# Tuning a helical minibinder against an OmpA family protein

The starting design was a 68-residue minibinder that lay with its second and third helices against an OmpA family protein from Cystobacterineae.

Target sequence: MNRLLPALVLALSLAGCAARTRNTADTSSAATPPASPPSAQAPAPRAQEDSEADAQRQLAALETAPVHFTLDSSTLTPESQEALVRLAEALRQRPRARVQVSGHTCELGTTEYNLALGRRRAAVVEGYLVRLGVEPQRISTLSYGEERPLDDRESEDARARNRRAEFSFRLDS

Starting binder: RRRELRPGFSEEDYEAFEELLDEARERAEAEGRDVRRGFQEVIAEIYLATGDFELFDALTDVMQEMLQ

Modelled complex:
């Protein structure tokens, strides 16, 4: 039965492909913008260059502001939610930007549990950004568990700083 | 008692989670080991076997309630 499903899919793809691939003559009206104006397309090029430098500074500032969690939790606090709204807005203004979300824990707990908790923290952040309109393919997630402490002291203040999700941005060219 | 059940889970599911974690507590206590780590070991095993984030959340809710 599997062999019929691939054949059916191929037949539909071939029909669609033959009908849709080469309307290049229709696109010879190159001065006409697409019917759905691309919000991803930037304004004038010179303003774009200054805007990109500002964007890079804003994204860099966001990398220094992780979101935090309490022990054994992946619940976003109201402060974290507000930070993610700002991050989502920054990503929406820069359609070619991608974000990597890394999940981290403090040292309390087993290595395997902390890897899983870090993955969950990153996934919760990803899910919130998606609900705010960030495309899922622009987000990657990973977990370091307890292995990348921000502060390696064995105090509660250090542990609170370590229970976090961090952001790393890239601008695709 | 838990304040809210997570979507997709029943009261019976939470009762099963409590029994599961209660067994982990008994093993940890019998071995003189930390109960929270005993819970975390079981939760991690289930997550590694299932990949289910919603189940991970529900189990950690139950763990936190049992530790209070």

The binder covered a target helix running through Y113, A116 and R120, plus neighbouring loops carrying D72 and T110. Its F56 sat in the middle, while R36 formed a salt bridge with the target's D72, and E54 and D57 paired with the target's R120.

All structures here were generated by modelling, and the effects on binding were calculated from them rather than measured. Each candidate was compared with its parent, the best design up to that point. Substitutions always refer to the binder.

## Helix 2 and helix 1

R37V left predicted binding about the same. The helix 2 arginine had rested against the target's T110, whereas the shorter valine only grazed it, and the binder shifted. That contact seemed to contribute little, and the parent was kept.

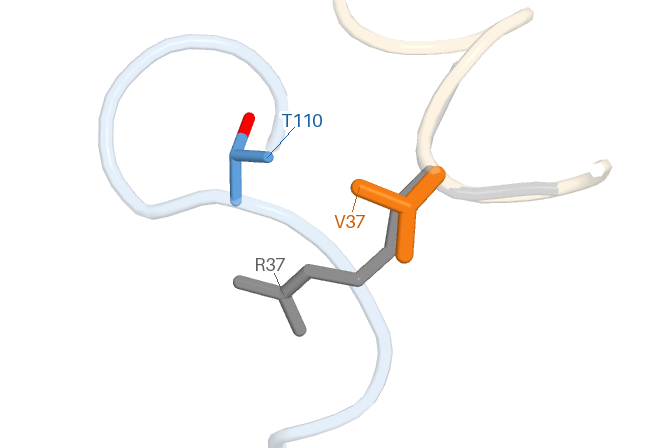
R37V beside the target's T110, with the old side chain gray, the new one orange and target residues blue. Each close-up shows one of several predicted models, with close polar atoms joined by dashes; the text goes by what most predictions agree on, which may be fewer bonds.

With Y47F, the modelled interface improved. Tyrosine at this helix 2 position had contacted the target's A116; phenylalanine also reached R119 as the binder resettled. Removing the hydroxyl probably suited a surface made of alanine's methyl group and arginine's hydrocarbon stem. This candidate became the parent.

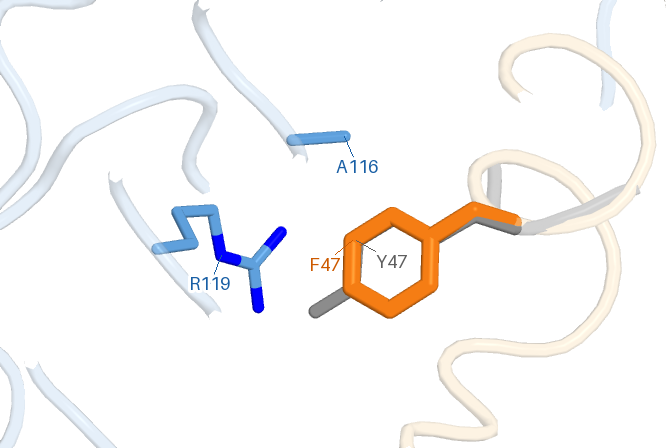
Y47F with the target's A116 and R119.

D13S made no real difference to predicted affinity. Neither aspartate nor serine at this helix 1 position kept a steady hold on the target, and although the binder moved, the substitution was not retained.

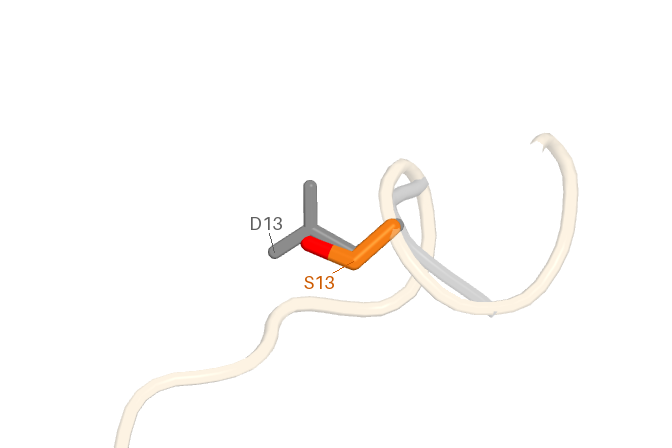
D13S, with no target residue near enough to draw.

Combining D13V and F17K also left the calculation essentially unchanged. Both helix 1 positions lacked lasting target contacts before and after. The binder repositioned and its R37 lost a hydrogen bond to the backbone of the target's G109, apparently at little net cost. The parent stayed.

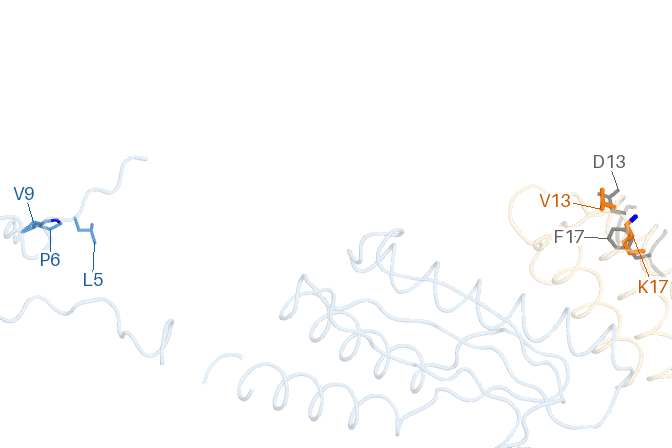
D13V and F17K with the target's L5, P6 and V9.

## The target's loops and R120

E41M together with M63L was strongly disfavored by the calculation and was dropped. In the parent, E41 on helix 2 had brushed the target's T110, and M63 on helix 3 had leaned against D72. The candidate could not be placed reliably, so its contacts were unknown, and the loss could not be assigned to either substitution.

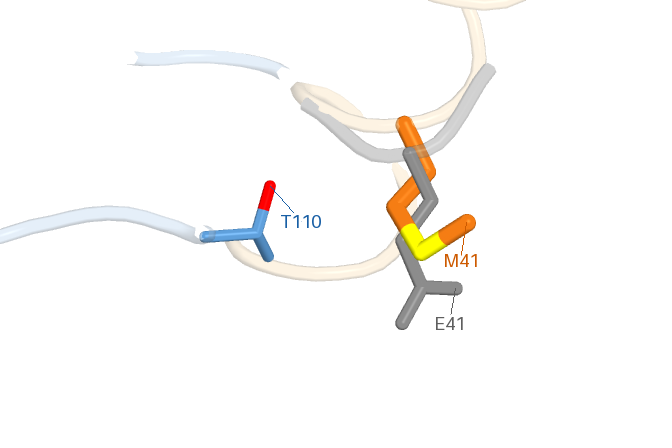
E41M near the target's T110, overlaid on the parent's pose.

Predicted binding was far weaker with D57H. The helix 3 aspartate had lain against the target's R120 and formed a salt bridge with it. Histidine is bulkier and mostly uncharged, so it probably could not replace that pairing. No dependable binding arrangement emerged, and D57 was kept.

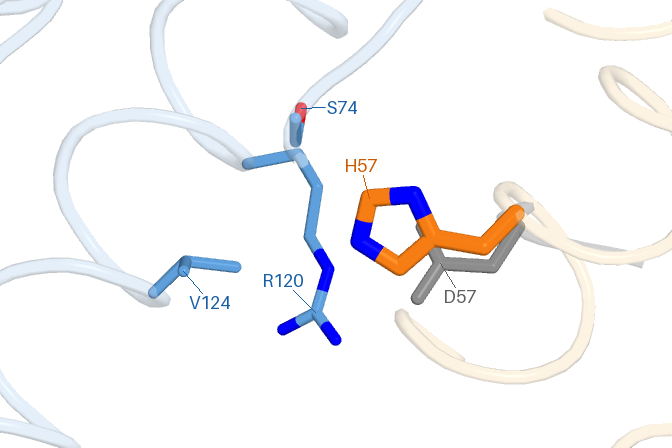
D57H overlaid on the parent's pose, with the target's S74, R120 and V124.

The pair R37K and Q64S gave higher predicted affinity. Lysine preserved the contact with the target's T110 but lacked arginine's hydrogen bond to the G109 backbone. On helix 3, Q64 had rested on the target's D72, which serine hardly reached. Meanwhile, the binder's Q40 gained contact with G109, and its M63 with Y113. Smaller side chains may have let these neighbours settle closer, though neither substitution could be credited alone. Both were carried forward.

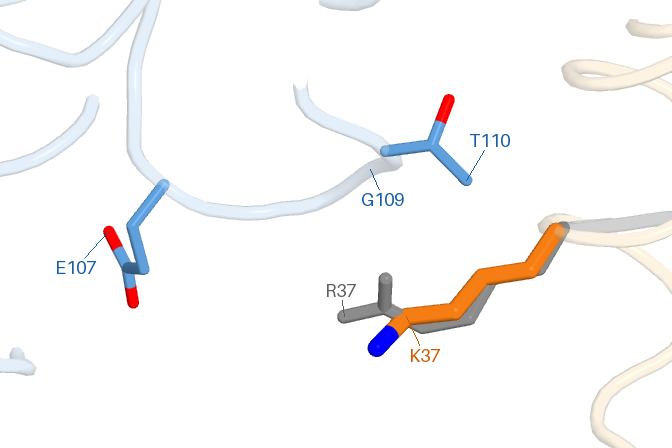
R37K with the target's E107, G109 and T110.

D57E made the modelled interface deteriorate sharply and was discarded. Glutamate still touched the target's R120, but the salt bridge was gone despite the conserved charge. One extra methylene apparently put the carboxylate out of position. Taken with the histidine result, this suggested that the site needed both aspartate's charge and its short reach.

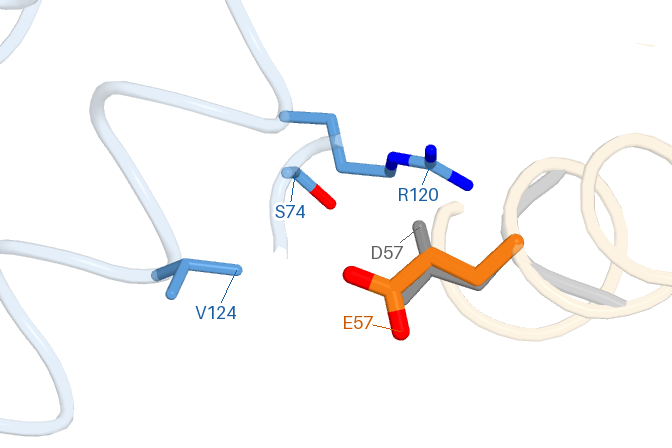
D57E with the target's S74, R120 and V124.

## Side chains along the target helix

For F53E, predicted affinity was lower. The helix 3 phenylalanine had spread across the target's R119, R120 and A123. Glutamate held only R120 of these, adding a salt bridge and a backbone hydrogen bond. As the binder moved, its Q40 and D57 gained hydrogen bonds to the target's D72 and S74, respectively, while E54 lost its bridge to R120. The new polar contacts seemingly did not make up for the ring's broad coverage, so F53 stayed.

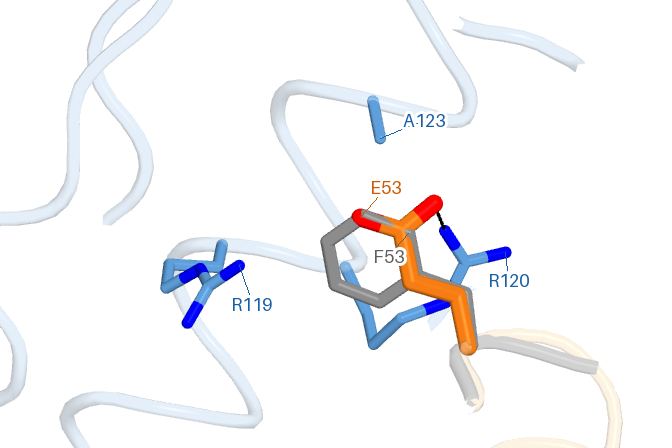
F53E with the target's R119, R120 and A123.

The calculation was indifferent to T60S. Threonine on helix 3 had nestled against the target's Y113, whereas serine hydrogen-bonded to it, and the binder's K37 picked up contact with G109. Giving up a methyl group for these contacts looked like an even trade, and the parent was unchanged.

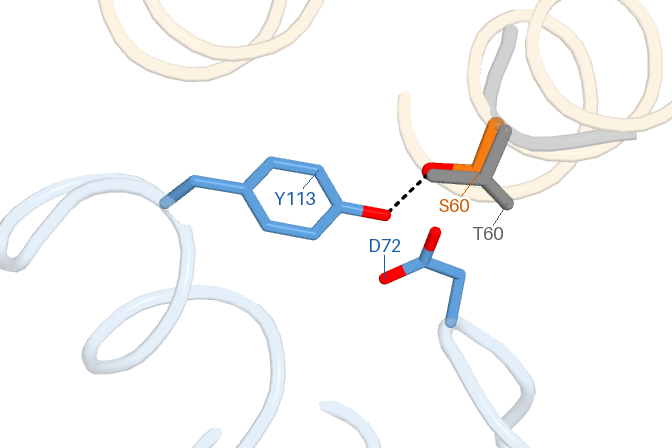
T60S with the target's D72 and Y113.

F47Y, a reversion, weakened predicted binding and was not kept. The binder shifted, but in this comparison both rings contacted just the target's A116, so the contacts did not explain the difference. The result agreed with the earlier swap: the hydroxyl seemed unwelcome here.

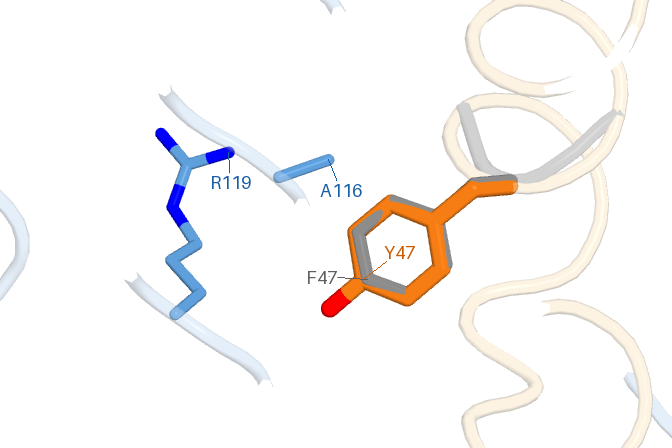
F47Y with the target's A116 and R119.

With F53Q, predicted affinity fell steeply. Glutamine touched and hydrogen-bonded to the target's R120 but gave up the ring's contacts with R119 and A123, and the binder's E54 again lost its salt bridge. Lacking glutamate's charge, it may have had even less to offset the missing ring. The parent was retained.

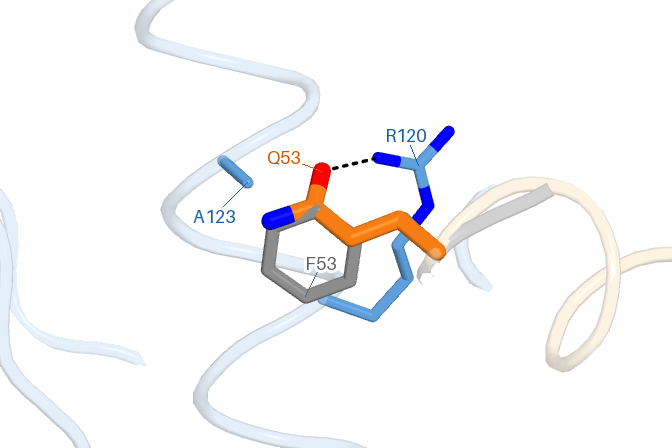
F53Q with the target's R120 and A123.

When Q40R and F56Y were combined, the modelled interface deteriorated greatly. Q40 on helix 2 had contacted the target's G109 and Y113 and hydrogen-bonded to the T110 backbone. F56 on helix 3 had fitted among Y113, A116, L117 and R120. A longer, charged side chain or an added hydroxyl could each have disturbed these close fits, but the candidate had no trustworthy placement and the two effects could not be separated. Neither was adopted.

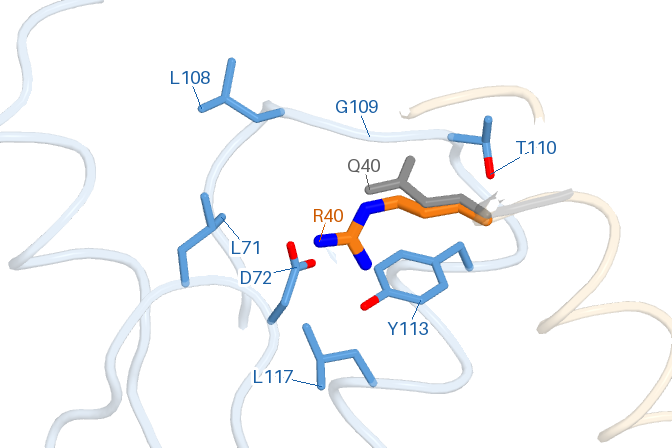
Q40R overlaid on the parent's pose, with target residues including G109, T110 and Y113.

F53K was heavily disfavored in the calculation and was set aside. The model could not settle on how this candidate would sit. Lysine removed the ring that had covered the target's R119, R120 and A123, and its positive charge was probably repelled by the two arginines. All the polar replacements thus pointed to a need for nonpolar surface here.

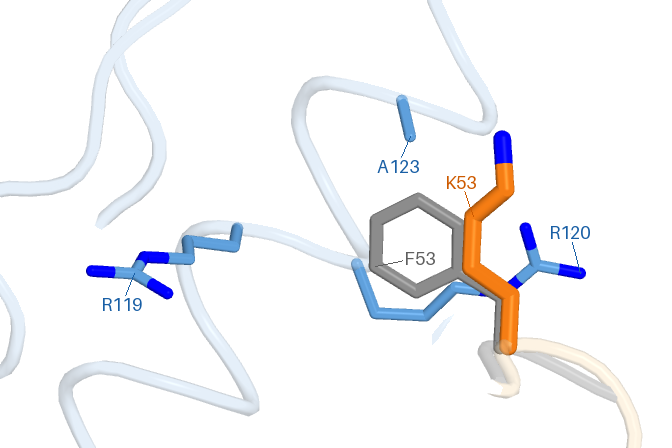
F53K overlaid on the parent's pose, with the target's R119, R120 and A123.

## Along helix 2

L48F strengthened predicted binding. Leucine had made no consistent contact with the target, but phenylalanine reached L115 and A116. The larger ring probably covered a hydrophobic patch that had gone unused, extending the contact beside the binder's F47. This candidate became the parent.

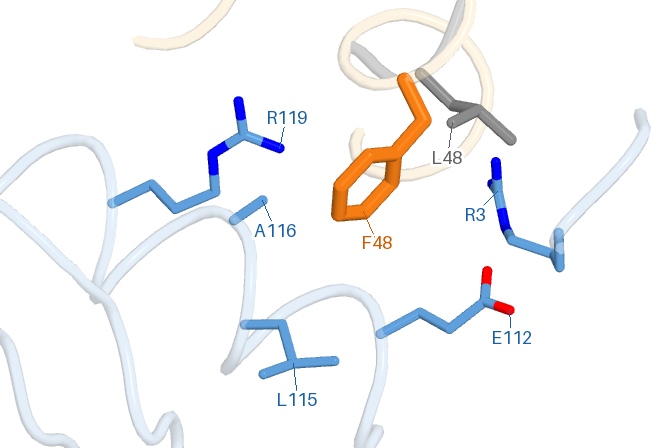
L48F with target residues including L115, A116 and R119.

Predicted affinity was much lower with E41L. Glutamate had only skimmed the target's T110; leucine made no stable contact, and the binder changed position. So small a contact hardly explained so large a loss. The earlier pair containing E41M had also put a hydrophobic residue here, so a polar or acidic side chain may have mattered indirectly. E41 was kept.

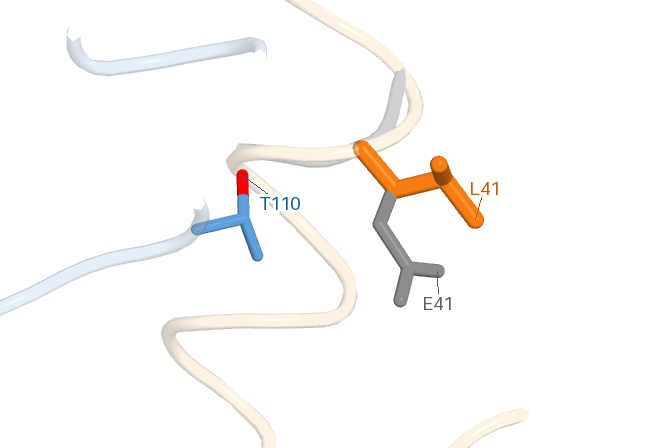
E41L beside the target's T110.

F47L led to far weaker predicted binding and was rejected. Phenylalanine had contacted the target's A116 and R119, while leucine kept only A116. The binder moved, and its F48 lost contact with A116 too. Hydrophobicity alone was apparently not enough, and the flat ring may have helped seat its neighbour as well.

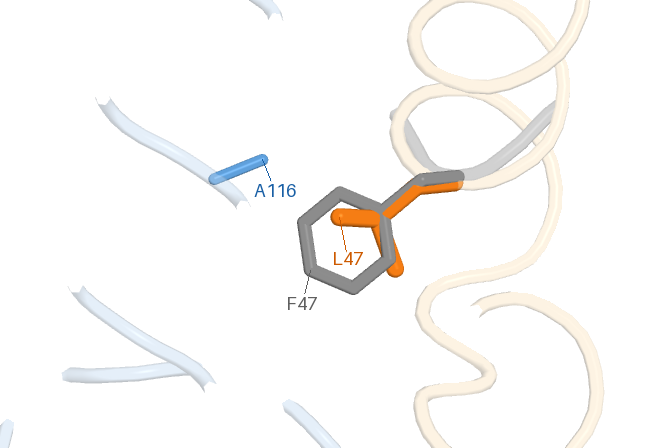
F47L with the target's A116.

R36K neither improved nor worsened the modelled interface appreciably. The binder adjusted its position, and lysine formed the same salt bridge with the target's D72 as arginine had. Either long, positive side chain seemed adequate, and the parent kept R36.

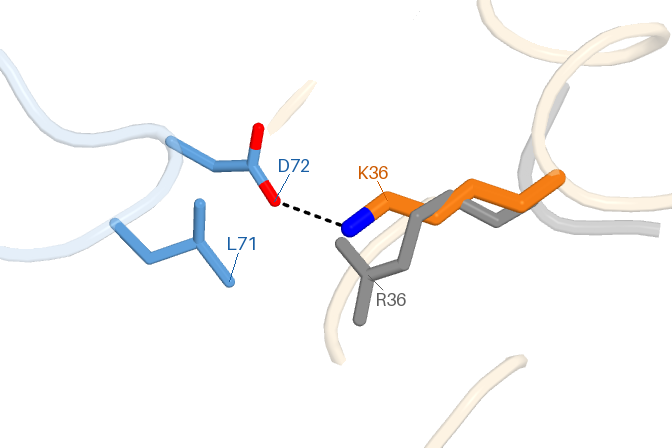
R36K with the target's L71 and D72.

## The whole interface

The best design carried R37K, Y47F, L48F and Q64S. Its predicted binding was far stronger than that of the starting design, and its interface was modelled with confidence.

Final binder: RRRELRPGFSEEDYEAFEELLDEARERAEAEGRDVRKGFQEVIAEIFFATGDFELFDALTDVMSEMLQ

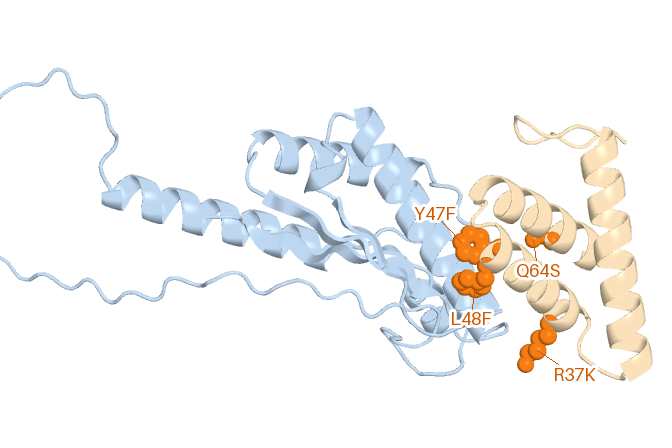
The final complex, with the target pale blue, the binder pale orange and side chains that differ from the start as orange spheres.

The predictions favored phenylalanines along the target helix: binder position 47 over A116 and R119, position 48 over L115 and A116, and position 53 across R119, R120 and A123. The binder's F56, Q40, I43, A44 and M63 gathered around the target's Y113, although none was tested alone.

Around these contacts, the calculations favored a short aspartate at binder position 57, facing the target's R120 alongside E54, and accepted arginine or lysine at 36 opposite the target's D72. They also favored keeping E41, for reasons the contacts left unclear. K37 and S64 were favored as a pair, while positions 13, 17, 37 and 60 tolerated the changes tried.

By these predictions, the things to avoid were tyrosine or leucine at 47, leucine at 41, histidine or glutamate at 57, and the pairs Q40R with F56Y and E41M with M63L. Polar side chains at 53 were disfavored too, even one that offered the target's R120 a new salt bridge.